Changes to a minibinder against a Nocardiaceae anti-sigma factor antagonist

Target, an anti-sigma factor antagonist from Nocardiaceae: MTVTEPVADFIAHIADQEPPAHTTRYSLDSESYSADYAVLRASGELDMSARVDFVETLDRMATENAHVRVDLSEVSFMYSGVANAIIDNARINDGTVSVFAPTRPVRMILDVLGGGDLVVDQ

Starting binder, a 64-residue minibinder: SERADYEYLARNAIFSVKFDGDKELAKRILRRILKEADVELDFDIDDASVEEILEATRDAIYNN

The site on the target is largely nonpolar and has two sides. One is an N-terminal helix bearing V7, F10, I11 and I14, and the other is a later helix bearing P105, V106, M108, I109, V112 and L113. A loop containing F77, M78 and Y79 also contributes, and charged residues such as R104 and D111 offer partners for salt bridges. The binder's first helix contacts both sides and the loop, its second lies against the later helix, and its third meets the N-terminal region.

All structures and binding outcomes here come from computation, and none has been measured. Each mutant carries one change and is compared with the incumbent, the best design up to that point, which is initially the starting binder.

R11H, in the binder's first helix, makes predicted binding much weaker. The original arginine packs against target I14 and F77, linking the N-terminal helix to the loop, whereas histidine touches only I14. Elsewhere, binder Y8 gains a hydrogen bond to the backbone of target M78, while binder D5, E7 and E55 each lose a packing contact. The shorter, stiffer histidine probably cannot span the distance that arginine covers.

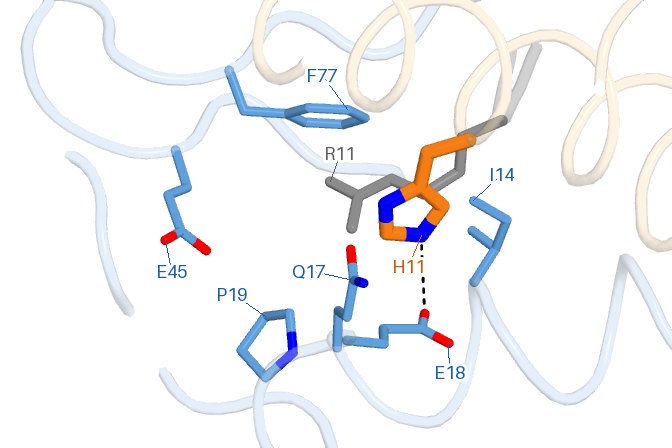
R11H near target I14, E18, E45 and F77, with the old side chain in gray, the new one in orange and target residues in blue. These views use one predicted model apiece and draw its polar contacts as dashes; the text follows the consensus of the predictions, so the two can differ.

What I29P does, in the model, is sharply reduce binding. In the binder's second helix, isoleucine rests on target I109, and the proline touches V112 instead. Nearby contacts rearrange, with binder E36 leaving target M108 and binder Y6 losing its hydrogen bond to target R104. Proline has no amide hydrogen to donate within a helix, so the likely cost is a strained backbone as well as the loss of a well-matched nonpolar contact.

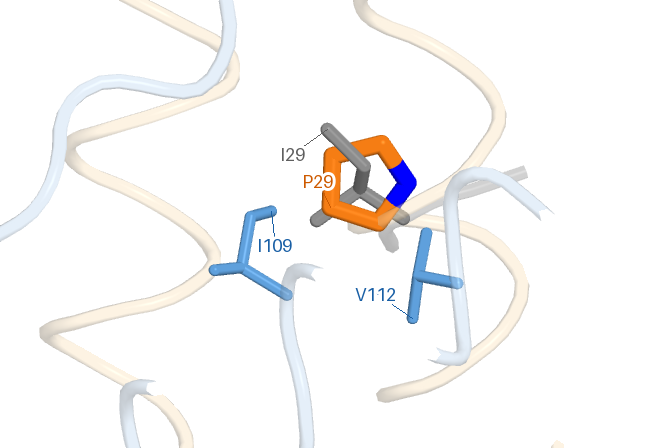
I29P with target I109 and V112.

With R11N, the predicted interface is far poorer than that of the incumbent. Asparagine keeps neither of the arginine's contacts, with target I14 and F77, and finds no lasting replacement. The binder shifts on the target, and binder I14 and E51 come away from target I11 and V7, respectively. Taken with the histidine result, this suggests that position 11 needs a long side chain, although neither mutant separates length from positive charge.

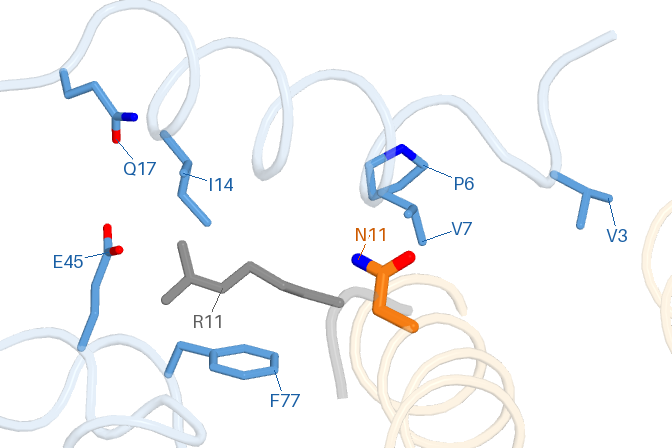
R11N with target residues including I14, Q17, E45 and F77.

The modelled interaction between the target and the R28M mutant suffers greatly. This arginine, in the binder's second helix, packs on target V112 and donates a hydrogen bond to its backbone. Methionine preserves the packing but cannot supply the bond. Farther away, binder F15, E51 and E55 lose contacts, while L54 gains one. The bond near the end of the target helix plausibly holds this edge of the binder in place in a way that nonpolar contact alone does not.

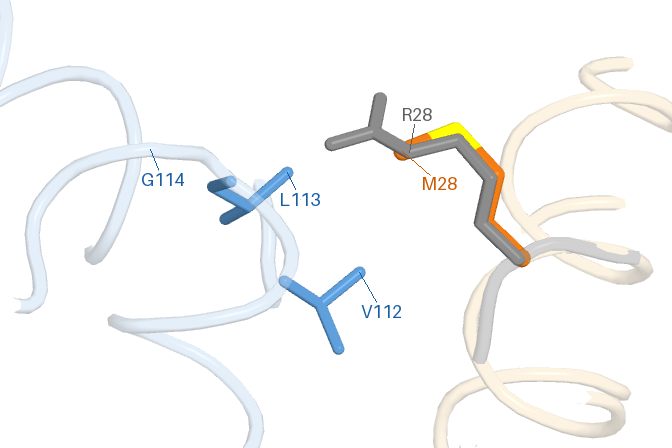
R28M with target V112, L113 and G114.

If I14Y is built into the binder's first helix, the target is expected to find it a looser partner. The isoleucine sits against target I11 and I14, while the tyrosine keeps I14 and trades I11 for A15. Binder Y6, E7 and E51 also lose contacts, though Y8 and R58 gain some. A compact aliphatic group appears to fit this face of the target's N-terminal helix better than a long aromatic ring with a polar tip.

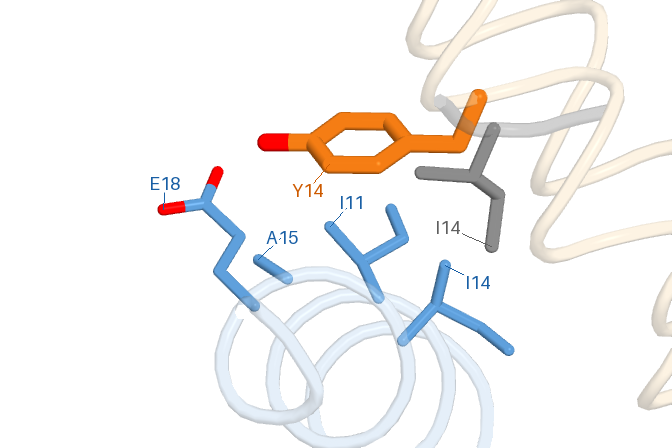
I14Y with target I11, I14, A15 and E18.

Y8F makes predicted binding stronger. The tyrosine, in the binder's first helix, packs on target F77 and P105. Phenylalanine keeps both and adds S76, M78, V106 and I109, and the only loss elsewhere is between binder E55 and target V3. The two residues differ by just a hydroxyl group, which is costly to bury without a good partner. Removing it probably lets the ring settle into the mostly nonpolar pocket between the loop and the later helix. The Y8F mutant becomes the incumbent.

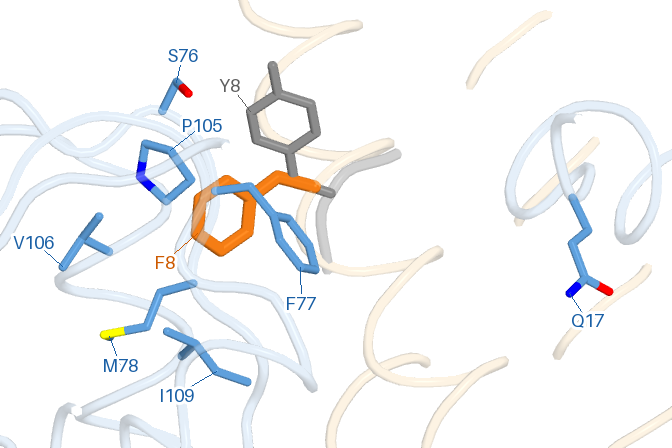
Y8F with target S76, F77, M78, P105, V106 and I109.

The computed effect of E51A is to leave binding about as it was. In the incumbent, this third-helix glutamate packs on target V3, and the alanine touches M1 instead. Both partners lie at the target's N-terminal tip, which is likely to be mobile. Exchanging one peripheral contact for another seems to matter little, and the change is not kept.

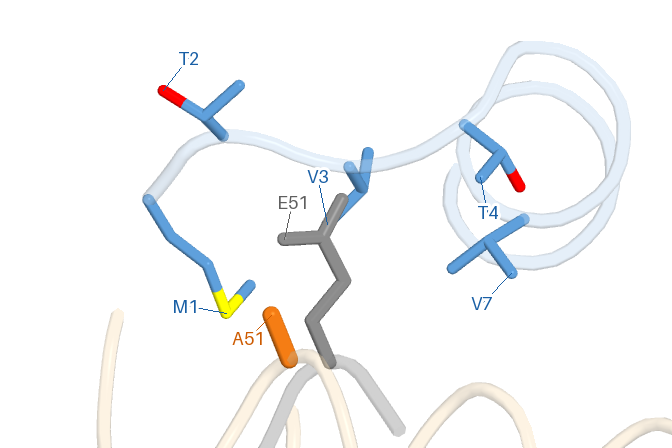
E51A with target M1, V3 and their neighbours.

For E7L, the predicted interface is roughly as good as the incumbent's. The first-helix glutamate packs on target I14, whereas leucine packs on F10. Binder E2 gains a salt bridge with target R104, but binder I61 loses F10 and binder E51 loses V3. The gains and losses may simply cancel, and the incumbent retains E7.

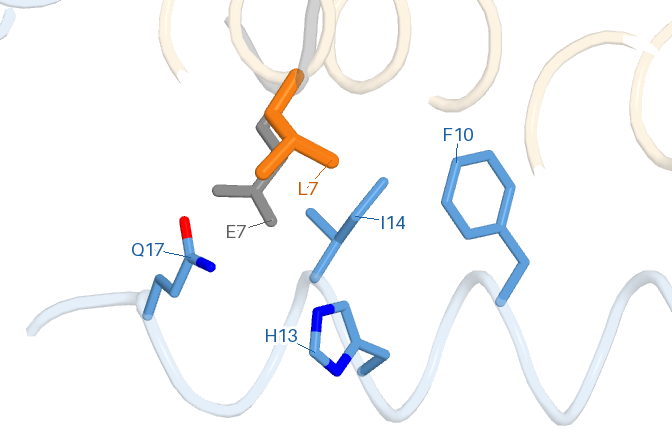
E7L with target F10, H13, I14 and Q17.

The interaction between the target and the L54P mutant is predicted to suffer severely. Leucine in the binder's third helix lies on target V7 and F10, but proline only grazes I11. The binder moves to a different position, in which its I14 loses target I11 and its R32 and R58 make new contacts. The change removes a nonpolar anchor and probably distorts the helix too, and this mutant alone cannot distinguish the two effects.

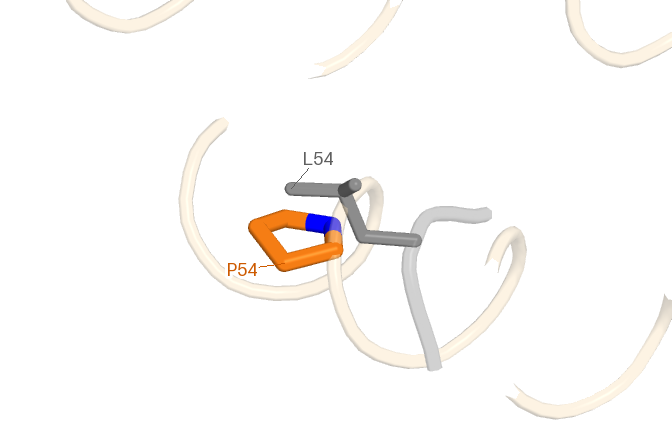
L54P with the old binder superimposed on the new pose, where no target residue is close enough to be drawn.

Given a binder with F15L, the target is expected to find an essentially unchanged partner. In the incumbent, this first-helix phenylalanine packs on target A15 and F77. Leucine keeps F77 and exchanges A15 for Y79, while binder F19 gains contact with target Y79 and binder D20 forms a salt bridge with target R51. These additions bring no clear net benefit, so the change is not carried forward. The position evidently does not require an aromatic ring.

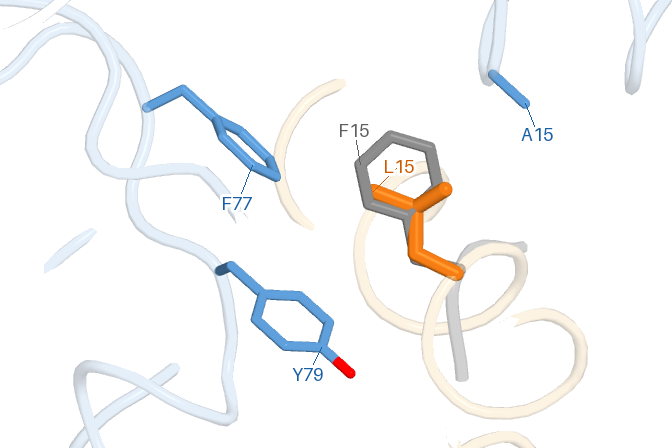
F15L with target A15, F77 and Y79.

D5Q makes modelled binding weaker. The aspartate, near the start of the binder's first helix, forms a salt bridge with target R104 and packs on P105. Glutamine touches both residues but is neutral and cannot form the bridge. With no other contacts altered, the lost charge pairing is the most direct explanation.

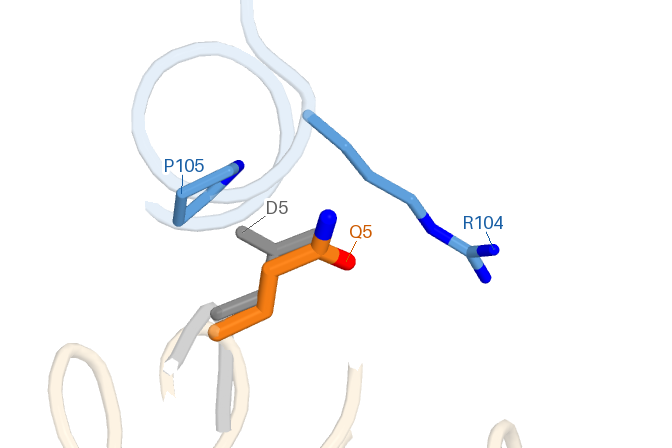
D5Q with target R104 and P105.

What L54E does, according to the prediction, is greatly reduce binding. Like proline, glutamate gives up the leucine's packing on target V7 and F10 and makes only marginal contact with I11. Binder I14 again loses target I11, and binder F15 loses target F77, despite a few new contacts elsewhere. Glutamate is readily accommodated in helices, so backbone distortion is an unlikely cause here. The two mutants together point to a need for a nonpolar side chain against this patch, where a carboxylate would also be costly to bury.

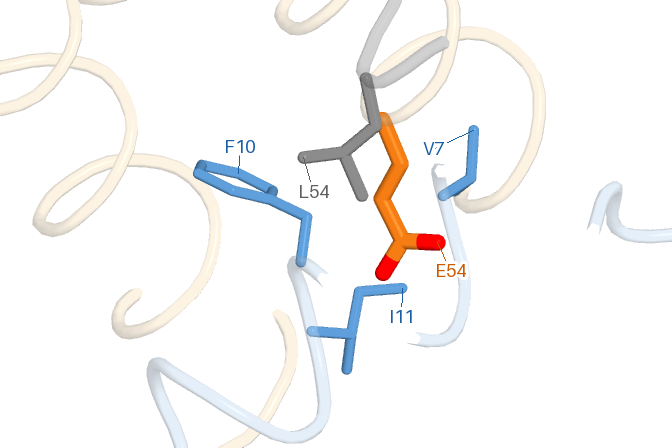
L54E with target V7, F10 and I11.

With F15I, the predicted interface is better than that of the incumbent. Isoleucine leaves the phenylalanine's partners, target A15 and F77, and packs on M48 and Y79. Binder R11 gains packing on target Q17 and a salt bridge with E18, and binder D20 packs on target Y79, while binder L54 loses target V7. Leucine also reaches Y79 without a clear gain, so neither that contact nor smaller size is a sufficient explanation. The branch close to isoleucine's backbone may suit the space beside M48 and let R11 lie more favorably. This mutant, carrying Y8F and F15I, becomes the incumbent.

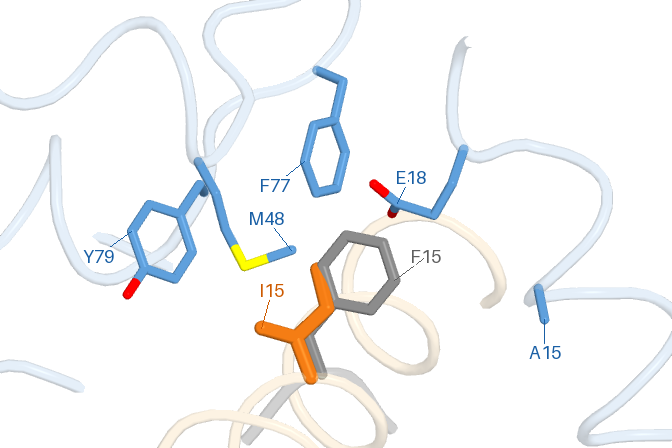
F15I with target A15, E18, M48, F77 and Y79.

The computed interaction between the target and the F8Y mutant suffers heavily. With its hydroxyl restored, the ring keeps target S76 and F77 but loses M78, P105, V106 and I109. The salt bridge from binder D5 to target R104 also disappears, as does the contact between binder R11 and target Q17. This reversal supports the inference that the pocket favors a wholly nonpolar ring, and it shows that the preference persists with isoleucine at binder position 15.

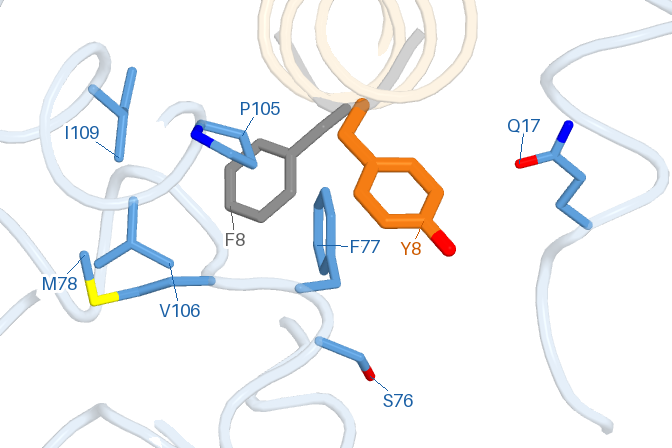
F8Y with target S76, F77, M78, P105, V106 and I109.

If E2R is introduced, the target is predicted to find the binder about as tight a partner as before. The glutamate, at the start of the first helix, is only just in contact with target R104, and the arginine puts a like charge near that residue. Any repulsion appears to be minor, perhaps because an exposed side chain at the end of a helix can move aside. The incumbent keeps E2.

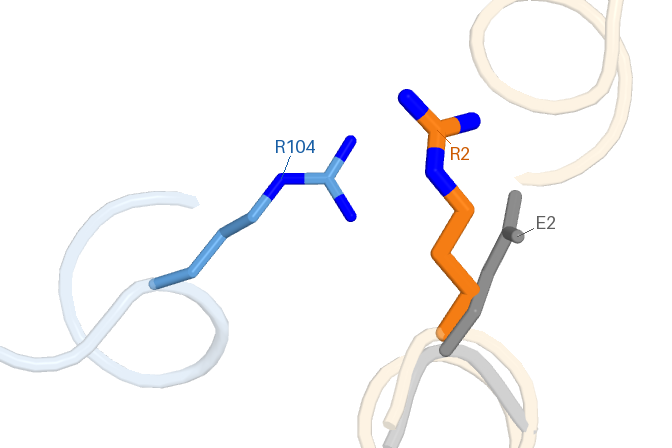
E2R with target R104.

V17L makes no appreciable difference to predicted binding. Both valine and leucine at this first-helix position pack on target M1, and binder L54 regains its contact with target V7 in the mutant. The slightly larger side chain finds no new partner of its own, which may explain the neutral outcome, and the change is not adopted.

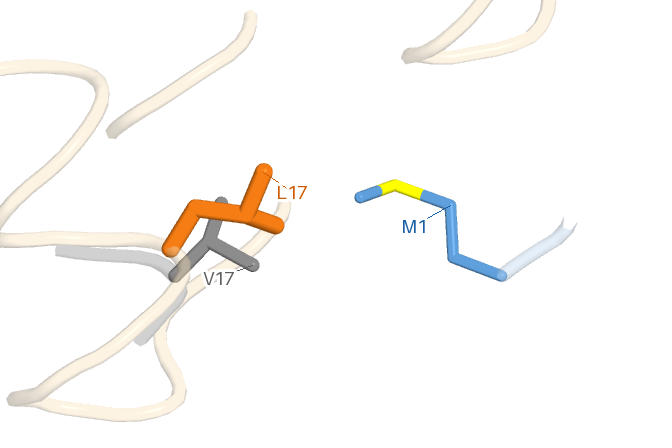
V17L with target M1.

The modelled effect of V50Y is to leave binding much where it was. The valine, in the binder's third helix, only brushes target M1, and tyrosine has no consistent contact with the target. Binder L54 gains packing on target V7 and I11, while binder R11, D20 and E51 each lose a contact. Position 50 appears to lie too far out for a large ring to help, and valine stays.

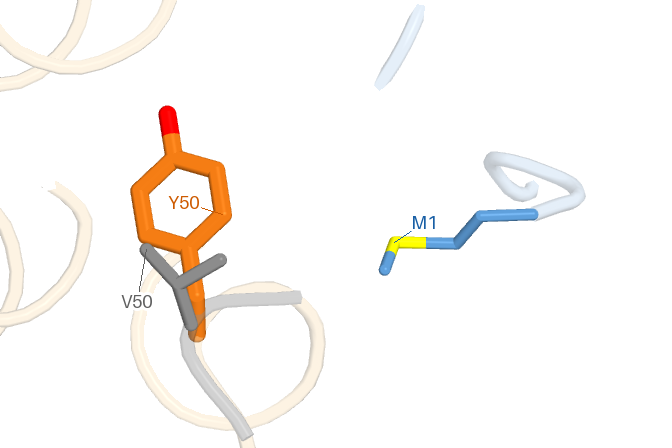
V50Y with target M1.

For N12E, the predicted interface is worse than the incumbent's. The asparagine, in the middle of the binder's first helix, packs on target F77, Y79, S80 and I109 and hydrogen-bonds to the backbone of both M78 and S80. Glutamate keeps the bond to S80 but loses the one to M78, along with the packing on S80. Binder F8 also loses target I109, and binder D5 loses its salt bridge with target R104. Asparagine can both donate and accept hydrogen bonds, whereas the longer, charged glutamate can only accept them, which probably makes it a poorer match for this stretch of backbone. The change is not kept.

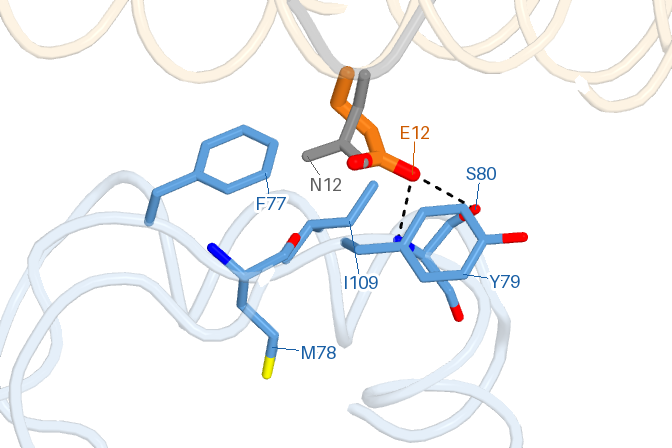
N12E with target F77, M78, Y79, S80 and I109.

The best design overall carries Y8F and F15I. It is predicted to bind far better than the starting binder, and its interface is modelled with confidence.

Final binder: SERADYEFLARNAIISVKFDGDKELAKRILRRILKEADVELDFDIDDASVEEILEATRDAIYNN

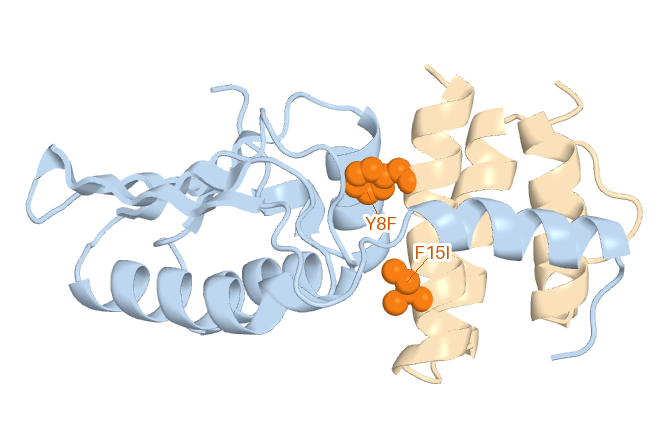
The whole final complex, with the target in pale blue, the binder in pale orange and the side chains that differ from the start as orange spheres.

The predictions favor a binder that fits nonpolar side chains closely to this target and secures them with specific polar contacts. At binder position 8 they favor phenylalanine, in the pocket formed by target F77, M78, P105, V106 and I109. At position 15 they favor isoleucine, against target M48 and Y79, over either leucine or phenylalanine. Aliphatic residues also suit binder position 14 against target I11 and I14, position 29 against target I109, and position 54 against target F10.

Among the polar positions, the models prefer an acidic residue at binder position 5 to pair with target R104, and asparagine at 12 to bond with the backbone of target M78 and S80. They also prefer arginine at 11, reaching target I14, F77, E18 and E45, and arginine at 28, bonding to the backbone of target V112. Binder positions 2, 7, 17, 50 and 51 tolerate the one change tried at each, without a clear gain. The predictions argue against a hydroxyl on the ring at 8, a shorter side chain at 11, a bulky ring at 14, an acid at 12 or 54, loss of the charge at 5 or the hydrogen bond donor at 28, and proline within the contacting helices.